# Designing a minibinder against a bacterial HU protein

The target was a bacterial DNA-binding protein of the HU family, whose members bend DNA and help compact the chromosome.

Target sequence: MNKAELADALAERTNLPRKDSRAAVEALFDPETGLIAQALQRGEKVSLTGFGTFEVRERKARTARNPRTGMTIEVPATRAAAFRPGKGLKDGIARR

Starting binder, 67 residues: SDEPDLEKLSIPQLRALLARMAREVRRLLREAPGSRRARRIAMRKGQRMMMTIWVLARKNEEEEERQ

The two are predicted to dock like this:
């Protein structure tokens, strides 16, 4: 399911006009202008009670081995977007 | 907070609220991108939008099951 399909599904589930459903999905989830993307770029979290939390996780600088060559390389510290599921979501999935 | 309980709102009220919040979030992020205050307001509204969507979808499904 992509962003456009999500907006269509949202309109069906809520009986919103399709224009309003697209506006809501864009406002929240657009990767360039959306609220979640912009919050994560600032290192802020977005929490949805019962569903989960969007956050940035930092990975420490480390050394690793190239499995093909065996050479040691330095891996710098990085930041990655992550989603931490809430209990309600996890429980619902486990019941299926 | 000072905001109304979403569970007490009717389906039409939830739709209107969601449409208004979507417009306000987009406006705040577009017109005041450097403002910390505008970003905090947009964040609160965005979180409330997500909760409003969840409540609205659930209430709409319950209404369809009664019909």

The site spanned the target's helices and neighbouring strands. It offered a nonpolar surface including Leu10, Leu16, Ala24, Leu28, Leu35, Val46 and Leu48, along with polar residues such as Asn15 and Arg42. The starting binder met it with its second and third helices.

All structures and outcomes described here were predicted by a model, and none came from an experiment. Each candidate was made from, and compared with, the best design so far, called the parent sequence. Below, residues belong to the binder unless assigned to the target.

## 1. Positions 4 and 50

Alanine in place of Pro4 and isoleucine in place of Met50 were together predicted to strengthen binding. Position 4, in helix 1, had no stable target contact either way. In helix 3, Ile50 rested on target Leu28 and Leu48, as methionine had. Elsewhere, Ala19 met target Asp20, and Arg26 gained a salt bridge to target Glu26. The stiffer isoleucine may have suited the leucine patch, but neither mutation was tested alone. Both were carried forward.

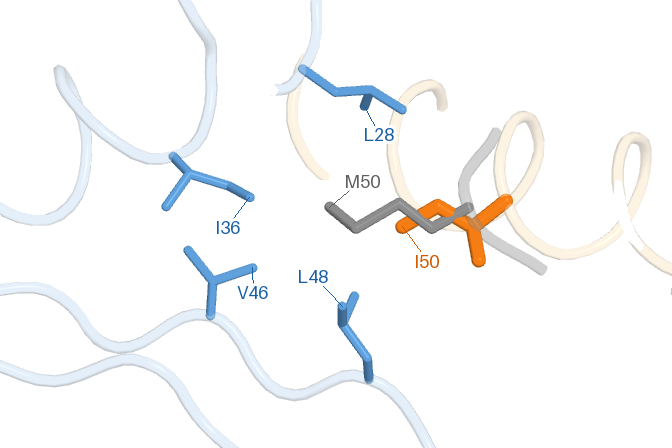
Isoleucine in place of Met50 near target Leu28 and Leu48, with the old side chain gray, the new one orange and target residues blue. These views use one predicted model apiece and draw its polar contacts as dashes; the text counts only contacts that most of the models share.

## 2. Positions 18 and 22

With glutamate in place of Leu18 and threonine in place of Ala22, the candidate ranked lower. In the parent's helix 2, Leu18 lay against target Leu16 and Ala24, and Ala22 against target Ala23 and Ala24. The new complex could not be modelled reliably. Either charge or added bulk may have disturbed this nonpolar patch.

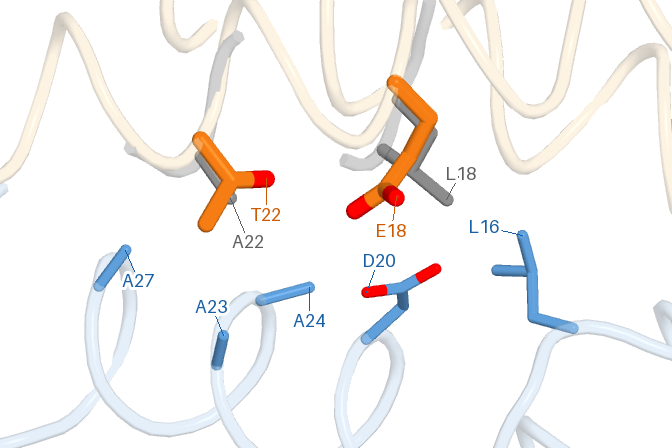
Glutamate in place of Leu18 and threonine in place of Ala22, near target Leu16, Ala23 and Ala24.

## 3. Positions 43 and 47

Leucine in place of Met43 and glutamate in place of Gln47 made predicted affinity fall sharply. From helix 3, Met43 had touched target Leu35 and Val46, while Gln47 hydrogen-bonded to the backbone of target Ser47. No dependable arrangement emerged for the candidate. Leucine has less reach than methionine, and charged glutamate lacks glutamine's hydrogen-bond donor, so either could have mattered.

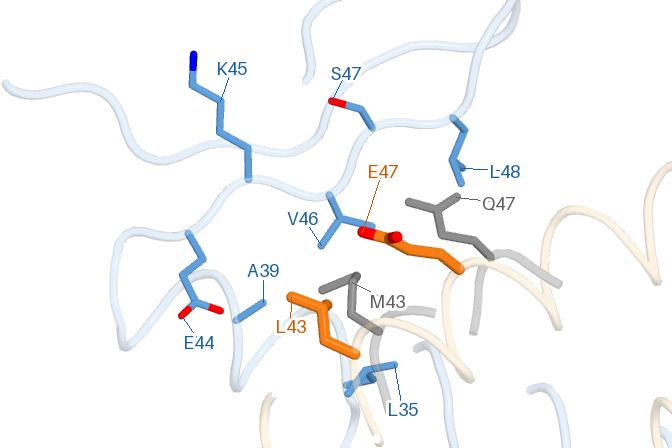
Leucine in place of Met43 and glutamate in place of Gln47, near target Leu35, Val46 and Ser47.

## 4. Positions 18 and 19

A candidate with isoleucine in place of Leu18 and tyrosine in place of Ala19 underperformed in silico. Ile18 kept the contact with target Leu16 but lost target Ala24, and Tyr19, despite its size, met only target Asp20, as alanine had. Val25 gained contact with target Leu35. Isoleucine's different branching may have fitted less well, though tyrosine could also have contributed.

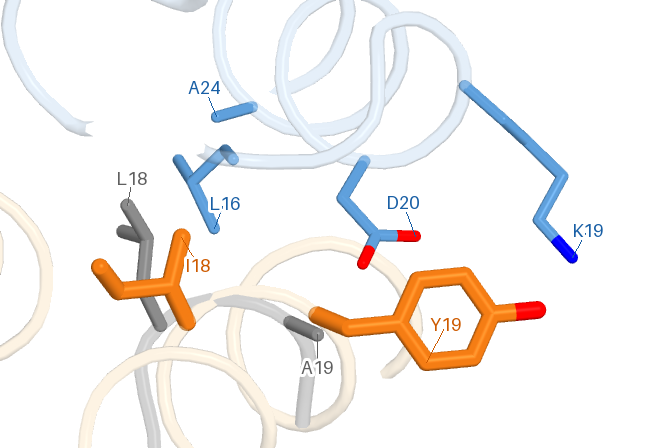
Isoleucine in place of Leu18 and tyrosine in place of Ala19, near target Leu16, Asp20 and Ala24.

## 5. Positions 43 and 47

With glutamate in place of both Met43 and Gln47, predicted affinity decreased greatly. The parent's contacts with target Leu35, Val46 and the Ser47 backbone gave way to an uncertain complex. A charge beside those nonpolar side chains would probably be costly. However, Glu47 was shared with candidate 3 and might explain both results.

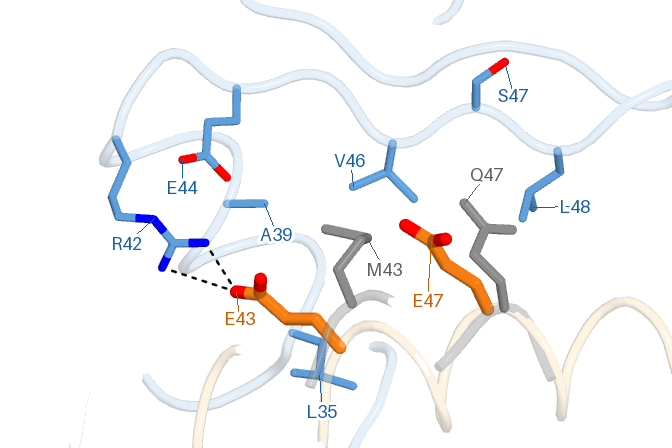
Glutamate in place of Met43 and Gln47, near target Leu35, Val46 and Ser47.

## 6. Positions 25 and 56

Arginine in place of Val25 and histidine in place of Leu56 produced a candidate that ranked far lower. Val25, in helix 2, had grazed target Ala27 and Leu35, and Leu56, in helix 3, had sat against target Thr14 and Leu16. The binder's placement became unreliable, plausibly because polar groups replaced hydrocarbon facing the target.

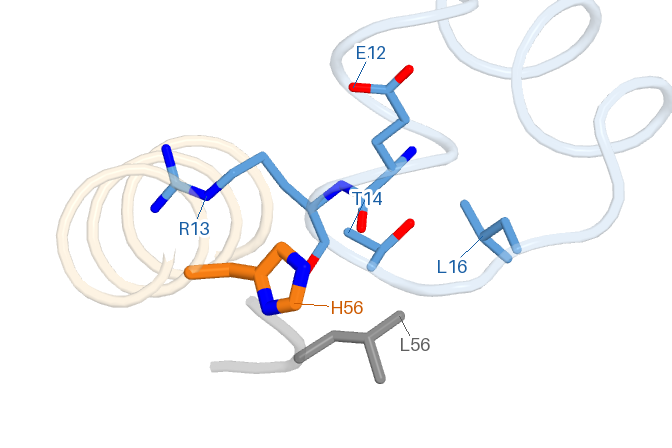
Histidine in place of Leu56, overlaid on the parent's pose near target Thr14 and Leu16.

## 7. Positions 15 and 39

Asparagine in place of Arg15 and alanine in place of Arg39 were predicted to weaken binding substantially. Arg15, in helix 2, had lain along target Asn15 and Leu16, hydrogen-bonding to the former's backbone. Arg39, in helix 3, had touched the like-charged target Arg42 but also formed a salt bridge with target Glu44. Shorter side chains probably could not span these distances, although there was no trustworthy structure to check.

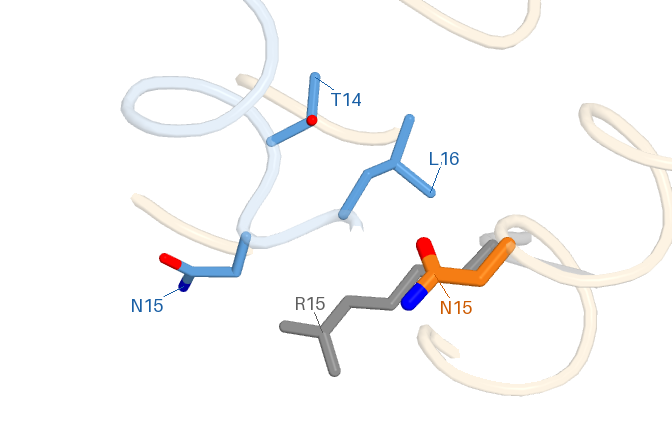
Asparagine in place of Arg15, near target Thr14, Asn15 and Leu16.

## 8. Position 56

With threonine in place of Leu56 as the only mutation, predicted affinity fell steeply. Leucine had covered target Thr14 and Leu16, and without it the binder had no well-defined position. Threonine was probably too short and polar for this patch, which suggested that losing Leu56 had also hurt candidate 6.

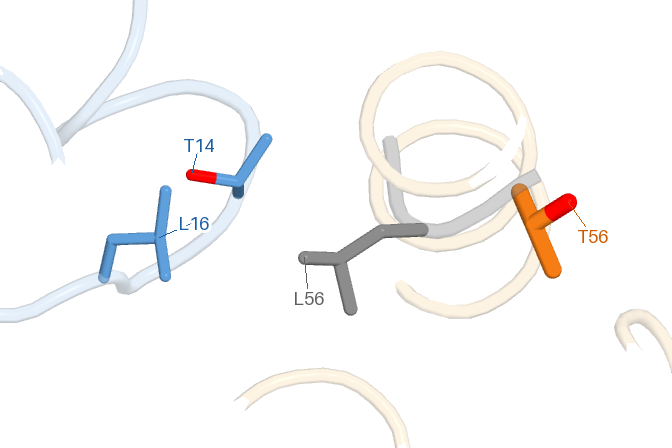
Threonine in place of Leu56, overlaid on the parent's pose near target Thr14 and Leu16.

## 9. Positions 22 and 49

The combination of glycine in place of Ala22 and phenylalanine in place of Met49 underperformed badly in silico. Ala22 had fitted against target Ala23 and Ala24, and Met49, in helix 3, against target Ala24 and Leu28. The predicted complex was too uncertain to interpret. Glycine may have loosened helix 2, or the rigid ring may not have fitted where flexible methionine did.

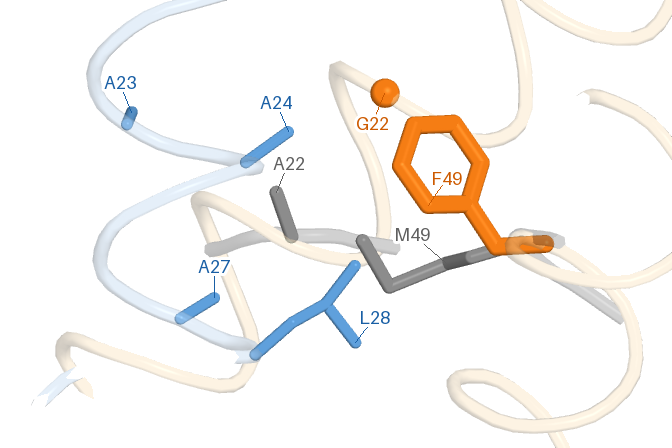
Glycine in place of Ala22 and phenylalanine in place of Met49, near target Ala23, Ala24 and Leu28.

## 10. Position 50

With tryptophan in place of Ile50, predicted affinity rose sharply. Isoleucine had touched target Leu28 and Leu48. Tryptophan lay against target Leu48 and Phe51 and hydrogen-bonded to the backbone of target Thr49. Its broad ring and NH donor probably suited a spot offering both nonpolar surface and accessible backbone. Glu64 also gained a hydrogen bond to target Asn15, while Leu18 lost target Leu16 and Met43 lost target Leu35. This became the parent sequence.

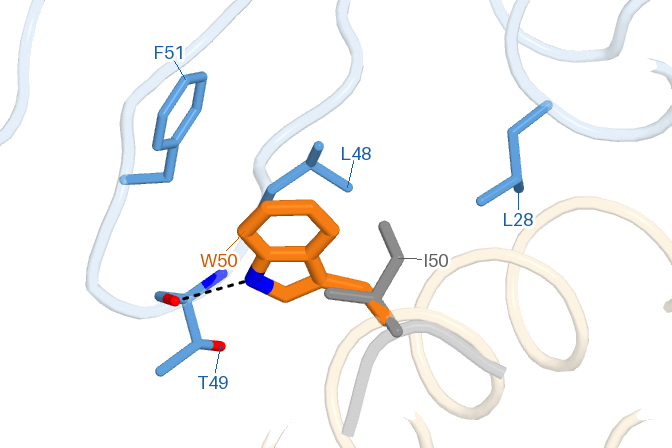
Tryptophan in place of Ile50, near target Leu28, Leu48, Thr49 and Phe51.

## 11. Position 42

Leucine in place of Ala42 was predicted to weaken binding greatly. Both side chains only brushed target Leu35 from helix 3, so local contacts did not explain the result. Further away, Arg15 lost its hydrogen bond to the backbone of target Asn15, Leu18 traded target Ala24 for target Leu16, and Asn60 left target Thr14. The extra bulk may have shifted how the helices sat.

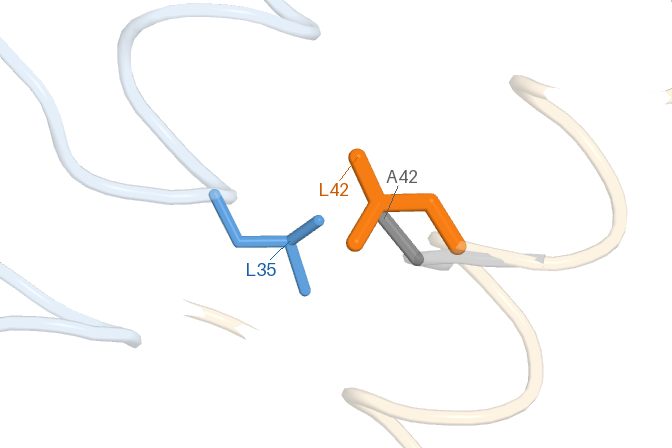
Leucine in place of Ala42, near target Leu35.

## 12. Positions 33 and 42

Carrying alanine in place of Pro33 and arginine in place of Ala42, this candidate ranked far lower. Loop position 33 lost its backbone hydrogen bond to target Arg42, and the new arginine brought a like charge near that same residue. Arg39 lost its salt bridge to target Glu44, although Arg23 gained one to target Asp20. Bulk at position 42 may again have mattered, now compounded by repulsion or the loop mutation.

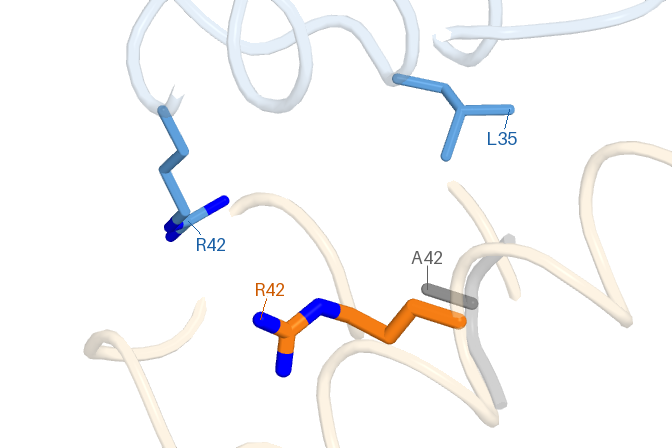
Arginine in place of Ala42, near target Leu35 and Arg42.

## 13. Positions 15 and 50

Alanine in place of Arg15 and phenylalanine in place of Trp50 brought a large decrease in predicted affinity. Ala15 still touched target Leu16 but lacked the hydrogen bonds to the backbone of target Thr14 and Asn15. Phe50 retained target Leu48 and Phe51 without bonding to target Thr49, and Glu64 lost its bond to target Asn15. Nonpolar contact alone seemed insufficient, though the two effects could not be separated.

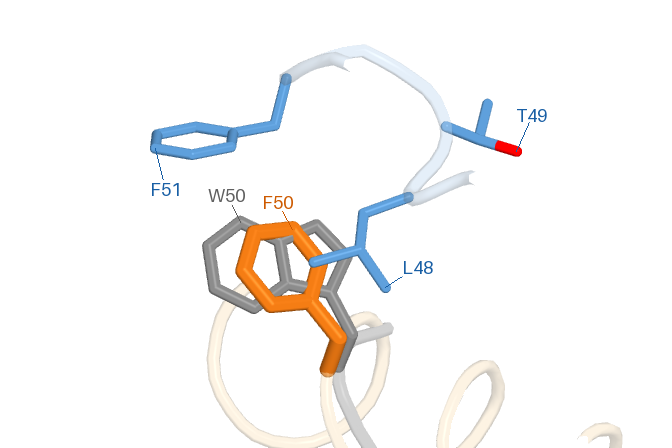
Phenylalanine in place of Trp50, near target Leu48, Thr49 and Phe51.

## 14. Positions 22 and 33

With asparagine in place of Ala22 and glutamate in place of Pro33, the design underperformed by a wide margin in silico. Asn22 stayed against target Ala23 and Ala24, whose methyl groups offer an amide no partner. Position 33 lost its bond to target Arg42, and Arg15, Leu18 and Ala19 each lost a contact, despite some gains. Either the polar amide or an altered loop could have been responsible.

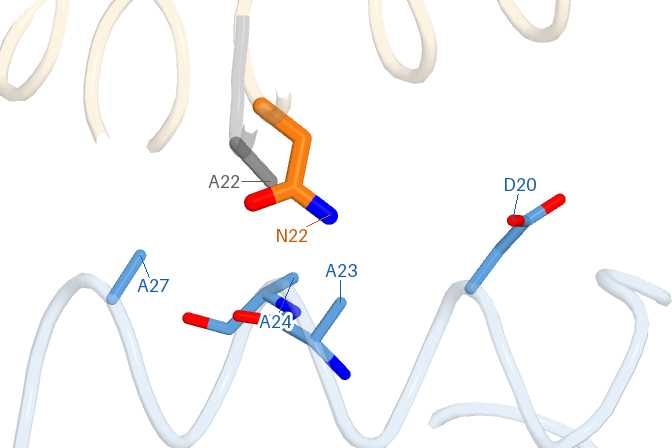
Asparagine in place of Ala22, near target Ala23 and Ala24.

## 15. Positions 11 and 54

Leucine in place of Ile11 and methionine in place of Trp54 gave a candidate that outperformed the parent sequence in silico. Position 11, in helix 2, made no lasting target contact before or after. In helix 3, Met54 just reached target Thr49, whereas tryptophan had no consistent partner. Val25 lost target Ala27. These contacts did not explain the gain. Both mutations were carried forward.

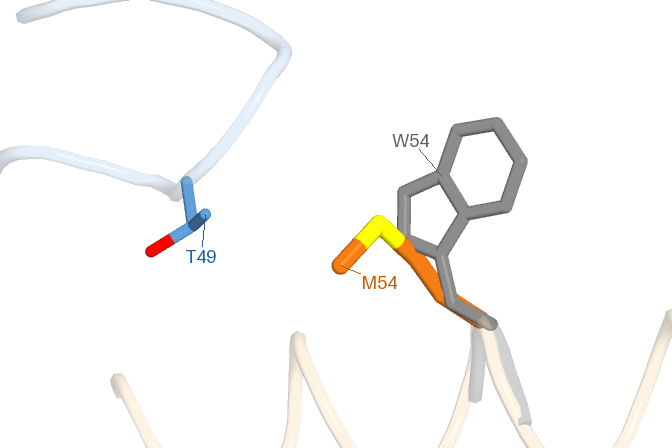
Methionine in place of Trp54, near target Thr49.

## 16. Positions 15 and 50

Glutamine in place of Arg15 and alanine in place of Trp50 were predicted to weaken binding severely. Gln15 preserved the hydrogen bonds to the backbone of target Thr14 and Asn15. Ala50 kept target Leu48 but lost target Phe51 and Thr49, and Leu18, Leu56 and Asn60 also lost contacts. This pointed toward the missing tryptophan, without clearing glutamine.

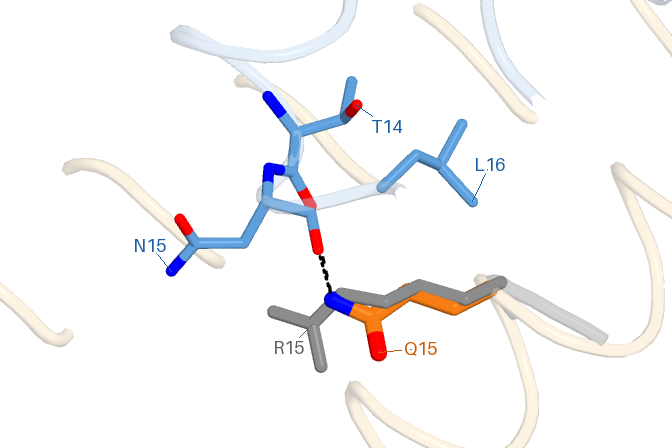
Glutamine in place of Arg15, near target Thr14, Asn15 and Leu16.

## 17. Positions 46 and 57

With aspartate in place of Gly46 and isoleucine in place of Ala57, both in helix 3, predicted affinity fell a long way. Glycine had skimmed target Leu28 and Leu35. Aspartate pressed against target Leu35 and Val46, and Met43 lost the latter contact. Ile57 rested on target Arg13, which alanine had only grazed. A carboxylate among nonpolar side chains seemed the likelier cost, but was not tested alone.

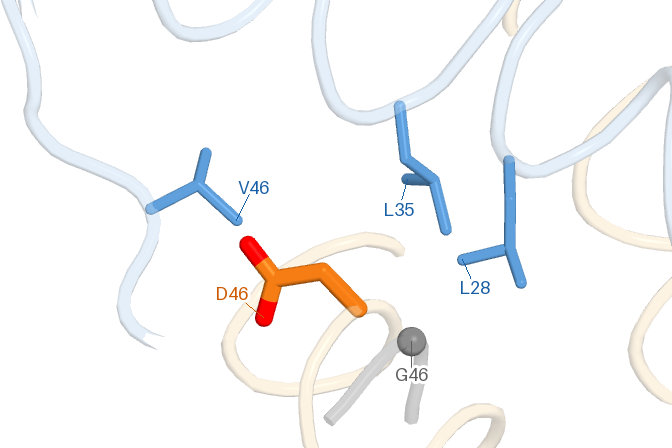
Aspartate in place of Gly46, near target Leu28, Leu35 and Val46.

## 18. Positions 46 and 53

The candidate with alanine in place of Gly46 and valine in place of Ile53 ranked far lower. In the parent's helix 3, Gly46 lay close to target Leu28 and Leu35, and Ile53 contacted target Leu10. No reliable complex was obtained. An added methyl group may have crowded position 46, or the shorter valine may have fallen short of its partner.

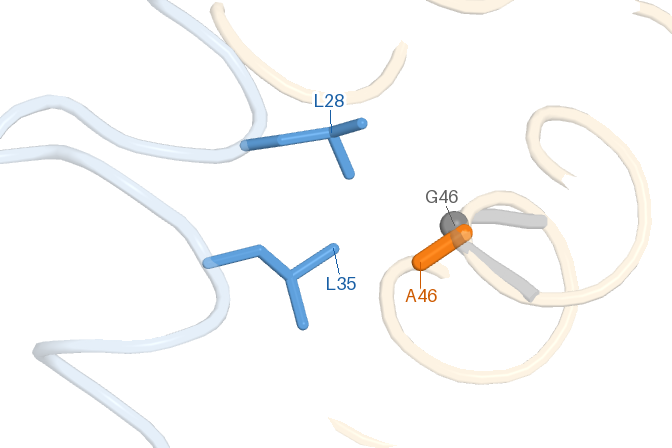
Alanine in place of Gly46, near target Leu28 and Leu35.

## The resulting design

Candidate 15 was the best overall and ranked far higher than the start. It carried alanine in place of Pro4, leucine in place of Ile11, tryptophan in place of Met50 and methionine in place of Trp54.

Final sequence: SDEADLEKLSLPQLRALLARMAREVRRLLREAPGSRRARRIAMRKGQRMWMTIMVLARKNEEEEERQ

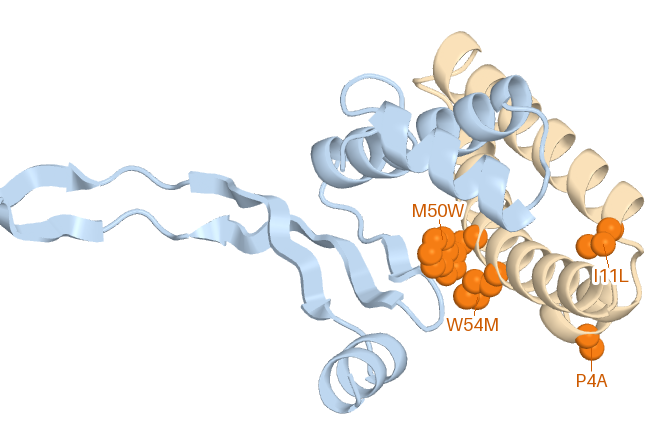
The final complex, with the target pale blue, the binder pale orange and side chains that differ from the start as orange spheres.

## What this target wants from a binder

The predictions most clearly favored tryptophan at position 50, which combined nonpolar contact at target Leu48 and Phe51 with a hydrogen bond to the backbone of target Thr49. Single mutations also supported leucine at 56, against target Thr14 and Leu16, and a small alanine at 42.

Paired mutations gave less direct support for keeping the other nonpolar contacts: Leu18, Ala22 and Met49 around target Ala24, Met43 on target Val46, and Ile53 on target Leu10. They likewise favored retaining Gly46, Pro33 and Arg39, along with the long hydrogen-bond donors Arg15 and Gln47, which reached the target's backbone. In the final model, Arg26 paired with target Glu26, Leu29 met target Leu35, and Asn60 and Glu64 bonded to target Asn15, but these positions were never varied.

The predictions disfavored added bulk at 42 and a short polar residue at 56. With less certainty, they also argued against removing the donors at 15, 47 and 50, or placing charged or polar groups at 18, 22, 43 and 46, where the binder faced the target's nonpolar surface.